Mutating a helical minibinder against a yippee-like protein

A tyrosine on one of the target's helices stands out at this site, next to a loop bearing isoleucines, a lysine and a phenylalanine. The target is Protein yippee-like from the fern family Pteridaceae, and the binder is a 76-residue miniprotein. All structures and binding effects here come from a prediction model, not from experiments.

Target: MEGPRIYSCSKCRSSIAFHDDIISKAFHGKKGRAYLFADVSGVDIGPKVDRPLLTGLHTVADIKCSNCHELLGWKYLKAYEVSQKYKEGKYILEKATIMKENW

Starting binder: SAIIDIIIEILEEIIDALYDYISQKENDKIAILYVEIKKLKKKGASKKKIIKVIKKLIKLIKKLIKKVKKKLKKSR

This is the structural model for those sequences.
């Protein structure tokens, strides 16, 4: 209870993100709920792709666990709509791919 | 400060509980304020500055709660 609250990879339990880095829990990913994080760790960033999302065109890169290579979500690299630019440099983690640790 | 962190956590839990009712537009407004709070904390900004942004966030959440209460009442 006294250490930082973290989210870890649900497959291998590698540490991925701090709870304190959550920006929003109200996102949707491919498999349901997703969380927007200001920062993550222990991930490999994949190639850039342009992705037409419900909120407009974005350039994103998939992120995978560095330890077990599980696909966890994506990083927003560029948002072309002005209202979406706050996402740039931020990370989506799919809720289903992460688990609470030290809670 | 510990009190500010506690307040932020409570607000996060309220937003989490309202997940199904938050529109993309409302989510954008809320997320922008959280980005601002995180920036201010990183810069070591004063408690007063951080509380000012928290007050804006509380106003938005209050409006969201009112809207959700109306929807739940009418869905019956």
């Amino acid at each position: 209870m006294e250490g930082p609250r973290i989210y870890s990879c649900s497959k291998c339990r590698s540490s991925i993100a701090f709870h304190d880095d959550i920006i929003s829990k109200a996102f949707h990913g491919k498999k349901g709920r997703a969380y927007l994080f200001a920062d993550v760790s222990g991930v490999d960033i994949g190639p850039k792709v342009d992705r037409p999302l419900l909120t407009g065109l974005h350039t994103v890169a998939d992120i995978k666990c560095s330890n077990c290579h599980e696909l966890l979500g994506w990083k927003y690299l560029k948002a072309y709509e002005v209202s979406q630019k706050y996402k740039e440099g931020k990370y989506i983690l799919e809720k289903a791919t992460i688990m609470k640790e030290n809670w | 400060s510990a009190i500010i962190d506690i307040i932020i956590e409570i607000l996060e839990e309220i937003i989490d509980a309202l997940y199904d009712y938050i529109s993309q537009k409302e989510n954008d407004k809320i997320a922008i304020l959280y980005v601002e709070i995180k920036k201010l904390k990183k810069k070591g900004a004063s408690k007063k500055k951080i509380i000012k942004v928290i007050k804006k966030l509380i106003k938005l959440i209050k409006k969201l709660i009112k809207k959700v209460k109306k929807k739940l009442k009418k869905s019956r």

Each mutant is made from, and compared with, the best design so far, called the template.

1. Q: On binder helix 1, E12 grazes target H19 and I22, while D16 lies against target K25 and forms a salt bridge with R33. What does E12R/D16Y do? A: It scores below the template, and the model cannot place it reliably. Trading acids for an arginine and a tyrosine probably suits this basic patch poorly, though the pair cannot separate their effects.

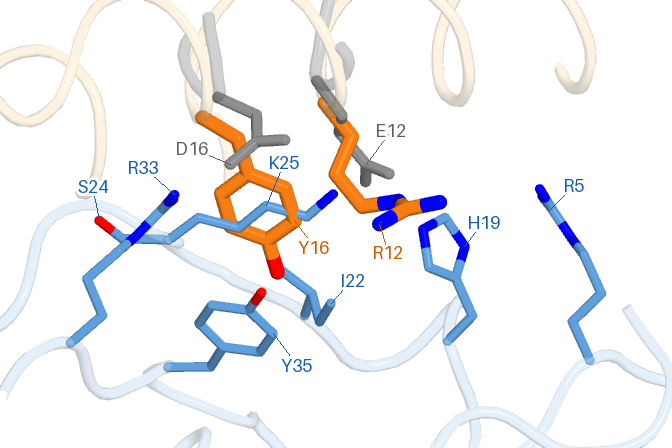
E12R/D16Y overlaid on the template's pose near target H19, I22, K25 and R33, with old side chains gray, new ones orange and target residues blue. Each close-up shows one of several predicted models, with close polar atoms joined by dashes; the text goes by what most predictions agree on, which may be fewer bonds.

2. Q: What about D16Y alone, replacing the binder's partner for target K25 and R33? A: This is predicted to impair binding, and the pose is uncertain. Tyrosine cannot form a salt bridge, which may explain the loss.

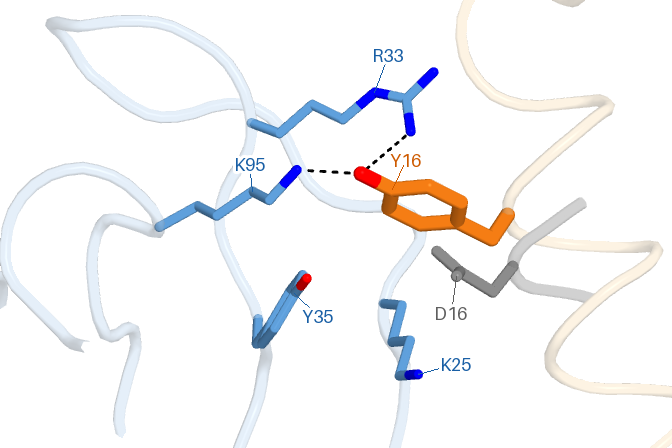
D16Y with target K25, R33, Y35 and K95.

3. Q: Binder loop residue Y19 rests against target A26, H28 and R33 and hydrogen-bonds to H28, while K41 on binder helix 2 has no lasting contact. How does Y19S/K41R fare? A: It scores about level with the template, which is kept. No dependable pose emerges, so it is unclear why losing the ring costs so little.

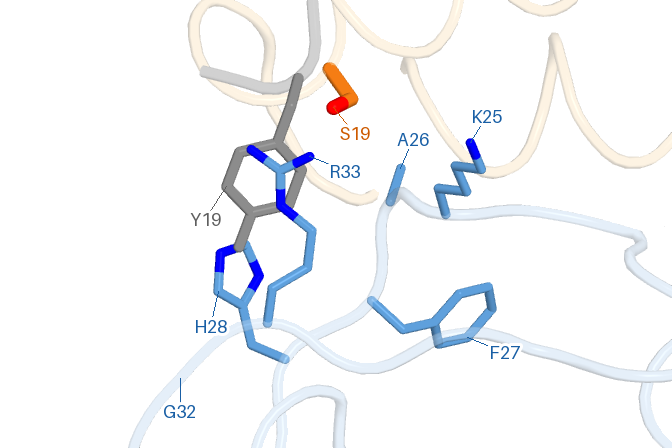
Y19S with target A26, F27, H28 and R33.

4. Q: What if D16L puts an aliphatic side chain where the binder's aspartate meets target K25 and R33? A: The mutant is predicted to bind worse, with no settled placement. Leucine and tyrosine differ in shape but are both uncharged, which points to the missing acid as the cause.

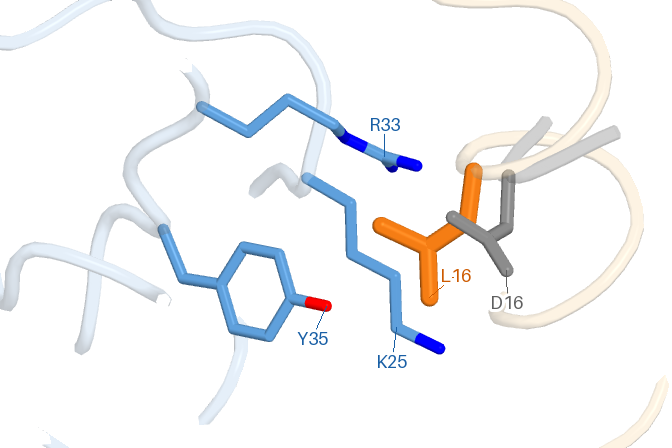
D16L overlaid on the template's pose beside target K25, R33 and Y35.

5. Q: D28, on binder helix 2, hydrogen-bonds to target Q84 and Y86 and leans on Y86. What follows from D28Y? A: The mutation is predicted to be damaging, and its contacts cannot be read with confidence. A large ring probably cannot reproduce the short carboxylate's hydrogen bonds.

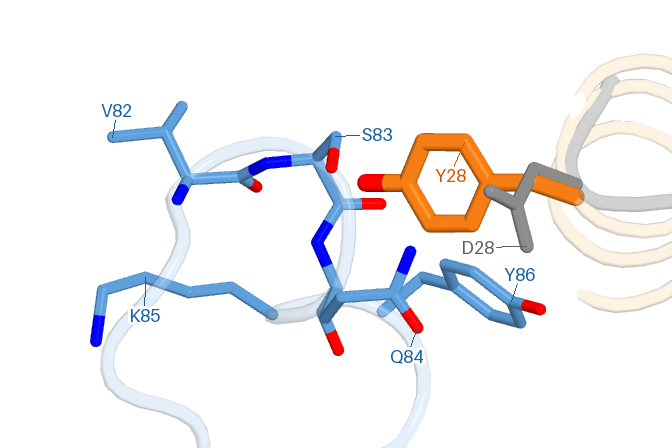
D28Y overlaid on the template's pose near target S83, Q84 and Y86.

6. Q: K38, on binder helix 2, hydrogen-bonds to the backbone of target D20 and I22 and lies along I22 and I23. How does K38L compare? A: It scores below the template and yields no trustworthy pose. Leucine offers nonpolar surface, but the amino group that bonds to backbone carbonyls is gone and is probably missed.

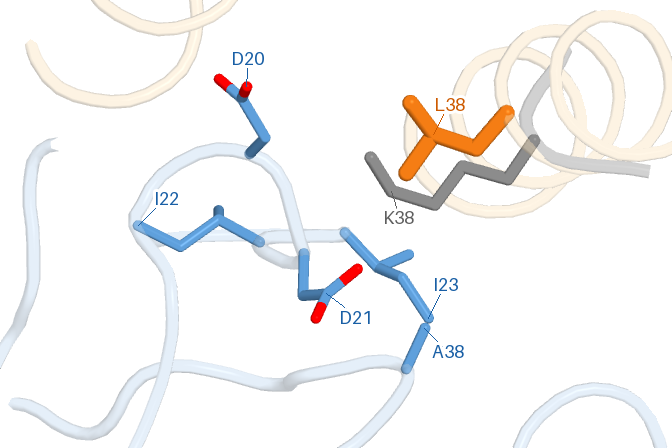
K38L overlaid on the template's pose beside target D20, D21, I22 and I23.

7. Q: V35, on binder helix 2, touches target I23. What is the effect of V35I? A: It is predicted to improve binding and becomes the template. Binder I35 keeps target I23 and also reaches Y86 and K90, so the extra carbon seems to fill space between them. Elsewhere, binder E12 gains a hydrogen bond to target H19 and contact with K25.

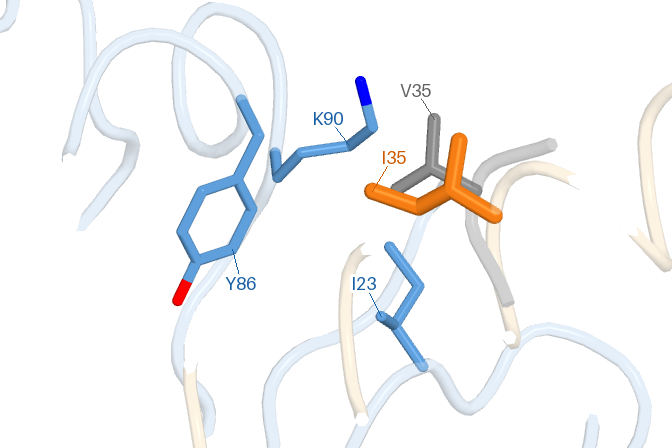
V35I with target I23, Y86 and K90.

8. Q: The binder's own I22, in its loop, sits against target A26. What does I22L do? A: The mutant is predicted to bind far worse, and its position is unresolved. The lone contact hardly explains so large a drop, though the shifted branch might disturb the binder's loop.

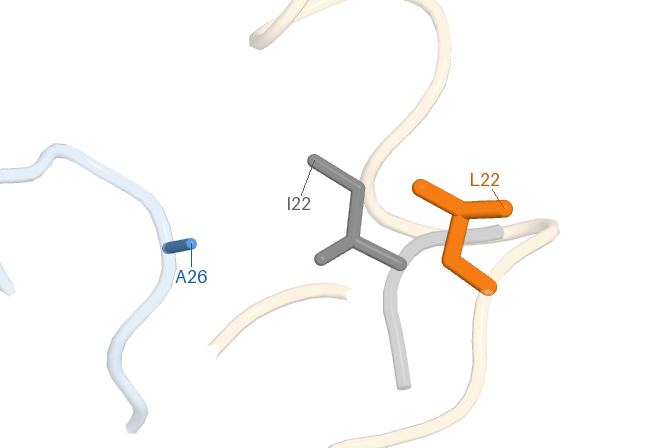
Binder mutation I22L beside target A26.

9. Q: Binder D28 bonds to target Q84 and Y86, and nearby A31 on helix 2 also touches Y86. What happens with D28P/A31M? A: It scores far below the template, without a reliable pose. Proline removes the carboxylate and may distort the helix, while methionine may crowd the interface. Either could be responsible.

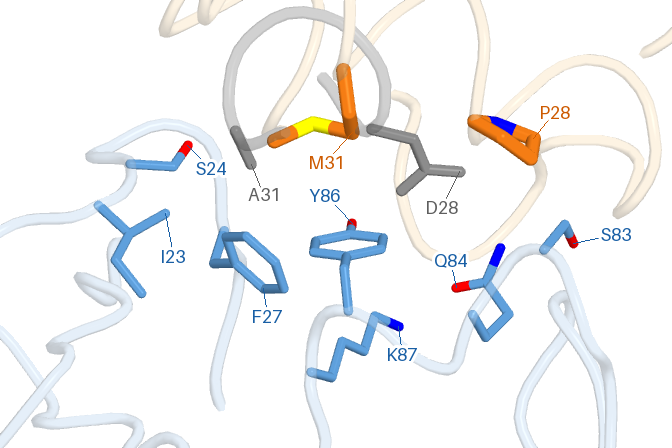
D28P/A31M with target I23, F27, Q84 and Y86.

10. Q: Binder E12 now hydrogen-bonds to target H19 and touches K25. What comes of E12L? A: A large predicted improvement in binding makes this the new template. Binder L12 nestles against target I22 and K25, while binder E9 takes over the bond to target H19 and binder E13 pairs with target K25. Leucine apparently covers nonpolar surface while neighboring acids handle the polar partners.

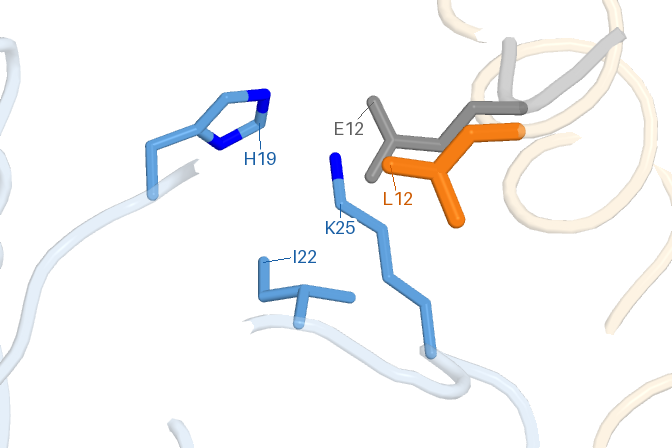
E12L with target H19, I22 and K25.

11. Q: Y34, on binder helix 2, lies against target I23. How does Y34M fare? A: It is predicted to be advantageous and is carried forward. Binder M34 touches the same target isoleucine, and binder L12 loses contact with target K25. These contacts do not explain the gain, although flexible methionine may fit better than a rigid ring.

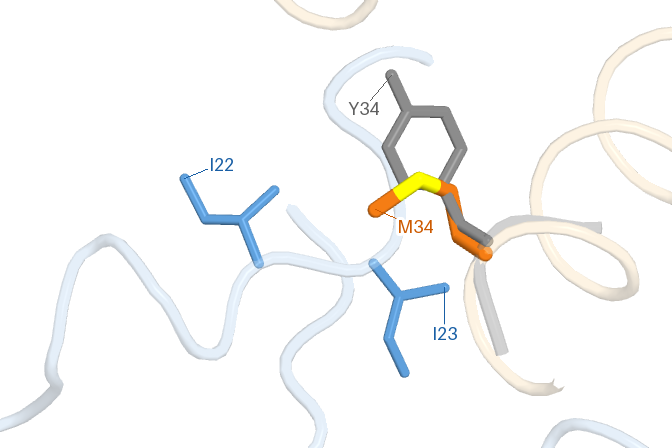
Y34M with target I22 and I23.

12. Q: E13, on binder helix 1, forms a salt bridge with target K25. What does E13Q change? A: It is predicted to be tolerated, scoring about the same, so the template stands. Binder Q13 makes no persistent contact, and binder L12 slips off target I22. The salt bridge seems to add little.

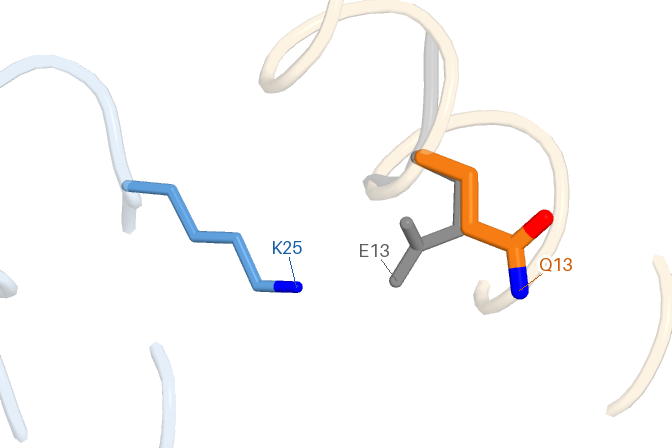
E13Q beside target K25.

13. Q: Binder D28 bonds to target Q84 and Y86, and binder A31 now touches target F27 and Y86. What is the result of D28N/A31I? A: The pair is predicted to be severely damaging. Binder N28 keeps target Y86 but loses Q84, and binder I31 adds target I23 and S24. Binder Y19 gains target F27, but binder I22 and N27 no longer lie against target A26, and N27 loses its bond to target S24. Isoleucine may wedge the surfaces apart, or the lost charge may matter; neither is isolated.

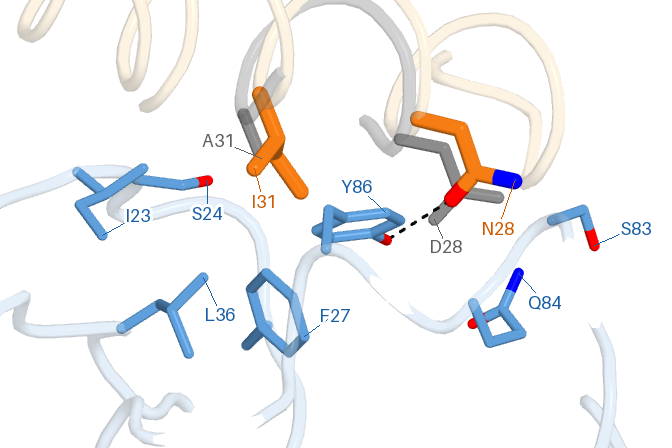
D28N/A31I with target I23, S24, F27, Q84 and Y86.

14. Q: N27, on binder helix 2, hydrogen-bonds to target S24 and the A26 backbone, and touches A26 and F27. How does N27Y do? A: Predicted binding is much worse, and the model settles on no clear arrangement. Tyrosine is probably too bulky for a spot where a small amide reaches the target's backbone.

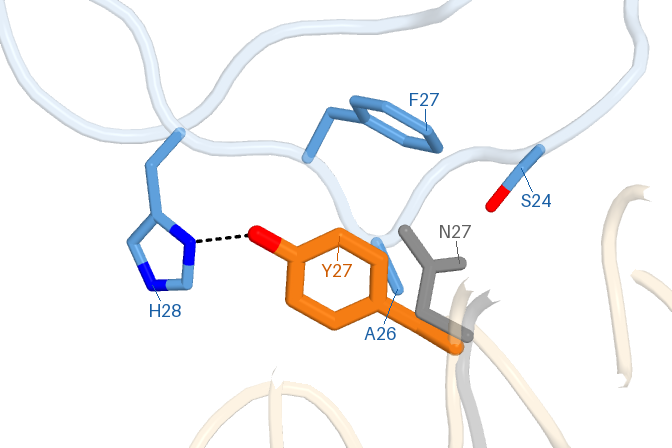
N27Y with target S24, A26, F27 and H28.

15. Q: On binder helix 1, E9 pairs with target R5 and bonds to H19, while D16 touches target K25 and engages R33 by a salt bridge and a backbone hydrogen bond. What does E9D/D16E do? A: It scores above the template and replaces it. Binder D9 keeps both partners. Binder E16 stays against target K25 but now bonds to Y35 and forms a salt bridge with K95, while binder D20 takes over target R33. The binder gives up Y19's bond to the target F27 backbone, I22's contact with target A26 and N27's bond to target S24. Glutamate's longer reach plausibly helps, but the credit cannot be divided.

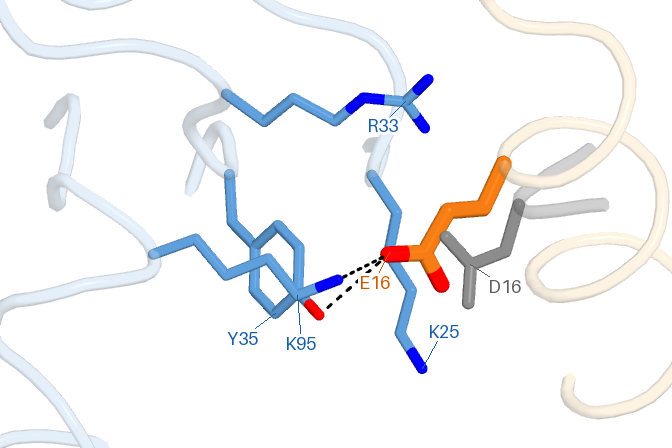
D16E with target K25, R33, Y35 and K95.

16. Q: Binder E16 meets target K25, Y35 and K95, and binder D28 bonds to target Q84 and Y86. How does E16D/D28L compare? A: It is predicted to impair binding greatly. Binder D16 returns to target R33, which binder D20 releases, and binder L28 touches target Y86 without hydrogen bonds. Binder I22 and N27 regain contacts around target S24 and A26, but binder D9 loses target H19 and binder A31 loses target F27. The missing acid at 28 is a likely contributor, although the reversal at 16 may share the blame.

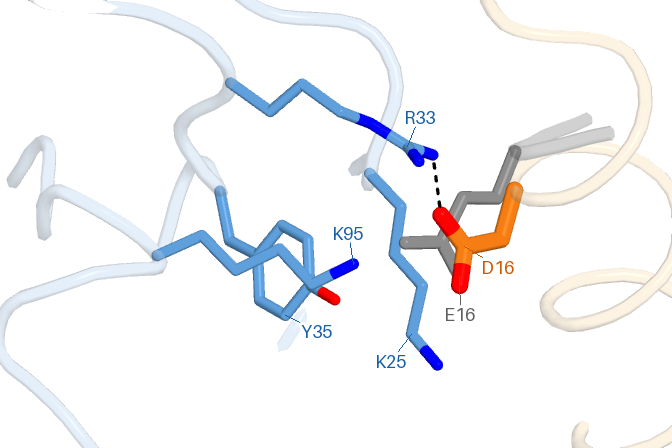
E16D with target K25, R33, Y35 and K95.

The best design is mutant 15, which carries E9D/E12L/D16E/Y34M/V35I. It scores far above the start and has a confidently modelled interface.

Final binder: SAIIDIIIDILLEIIEALYDYISQKENDKIAILMIEIKKLKKKGASKKKIIKVIKKLIKLIKKLIKKVKKKLKKSR

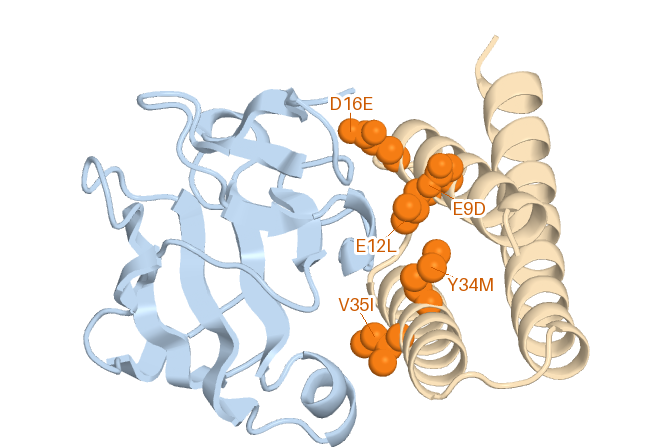
The final complex, with the target pale blue, the binder pale orange and side chains that differ from the start as orange spheres.

For this target, the predictions favor nonpolar contact framed by well-placed polar groups. Target I22 suits leucine at binder position 12, the largest single-mutation gain. Target I23 suits methionine at 34 and isoleucine at 35, which also reaches target Y86 and K90. The basic patch favors an acid at binder position 16, with glutamate reaching target K95 in the best design, alongside binder D9 facing target R5 and binder D20 facing target R33. The charge at binder position 13 appears dispensable, and the value of binder Y19 is unsettled.

The predictions also favor keeping binder D28 for target Q84 and Y86, binder N27 and K38 for the target's loop backbone, and isoleucine at binder position 22. They argue against tyrosine or leucine at 16, tyrosine at 27 and leucine at 38. Every mutant that replaces binder D28 scores below its template, and a small residue at 31 looks prudent, though larger ones appear only together with a mutation at 28.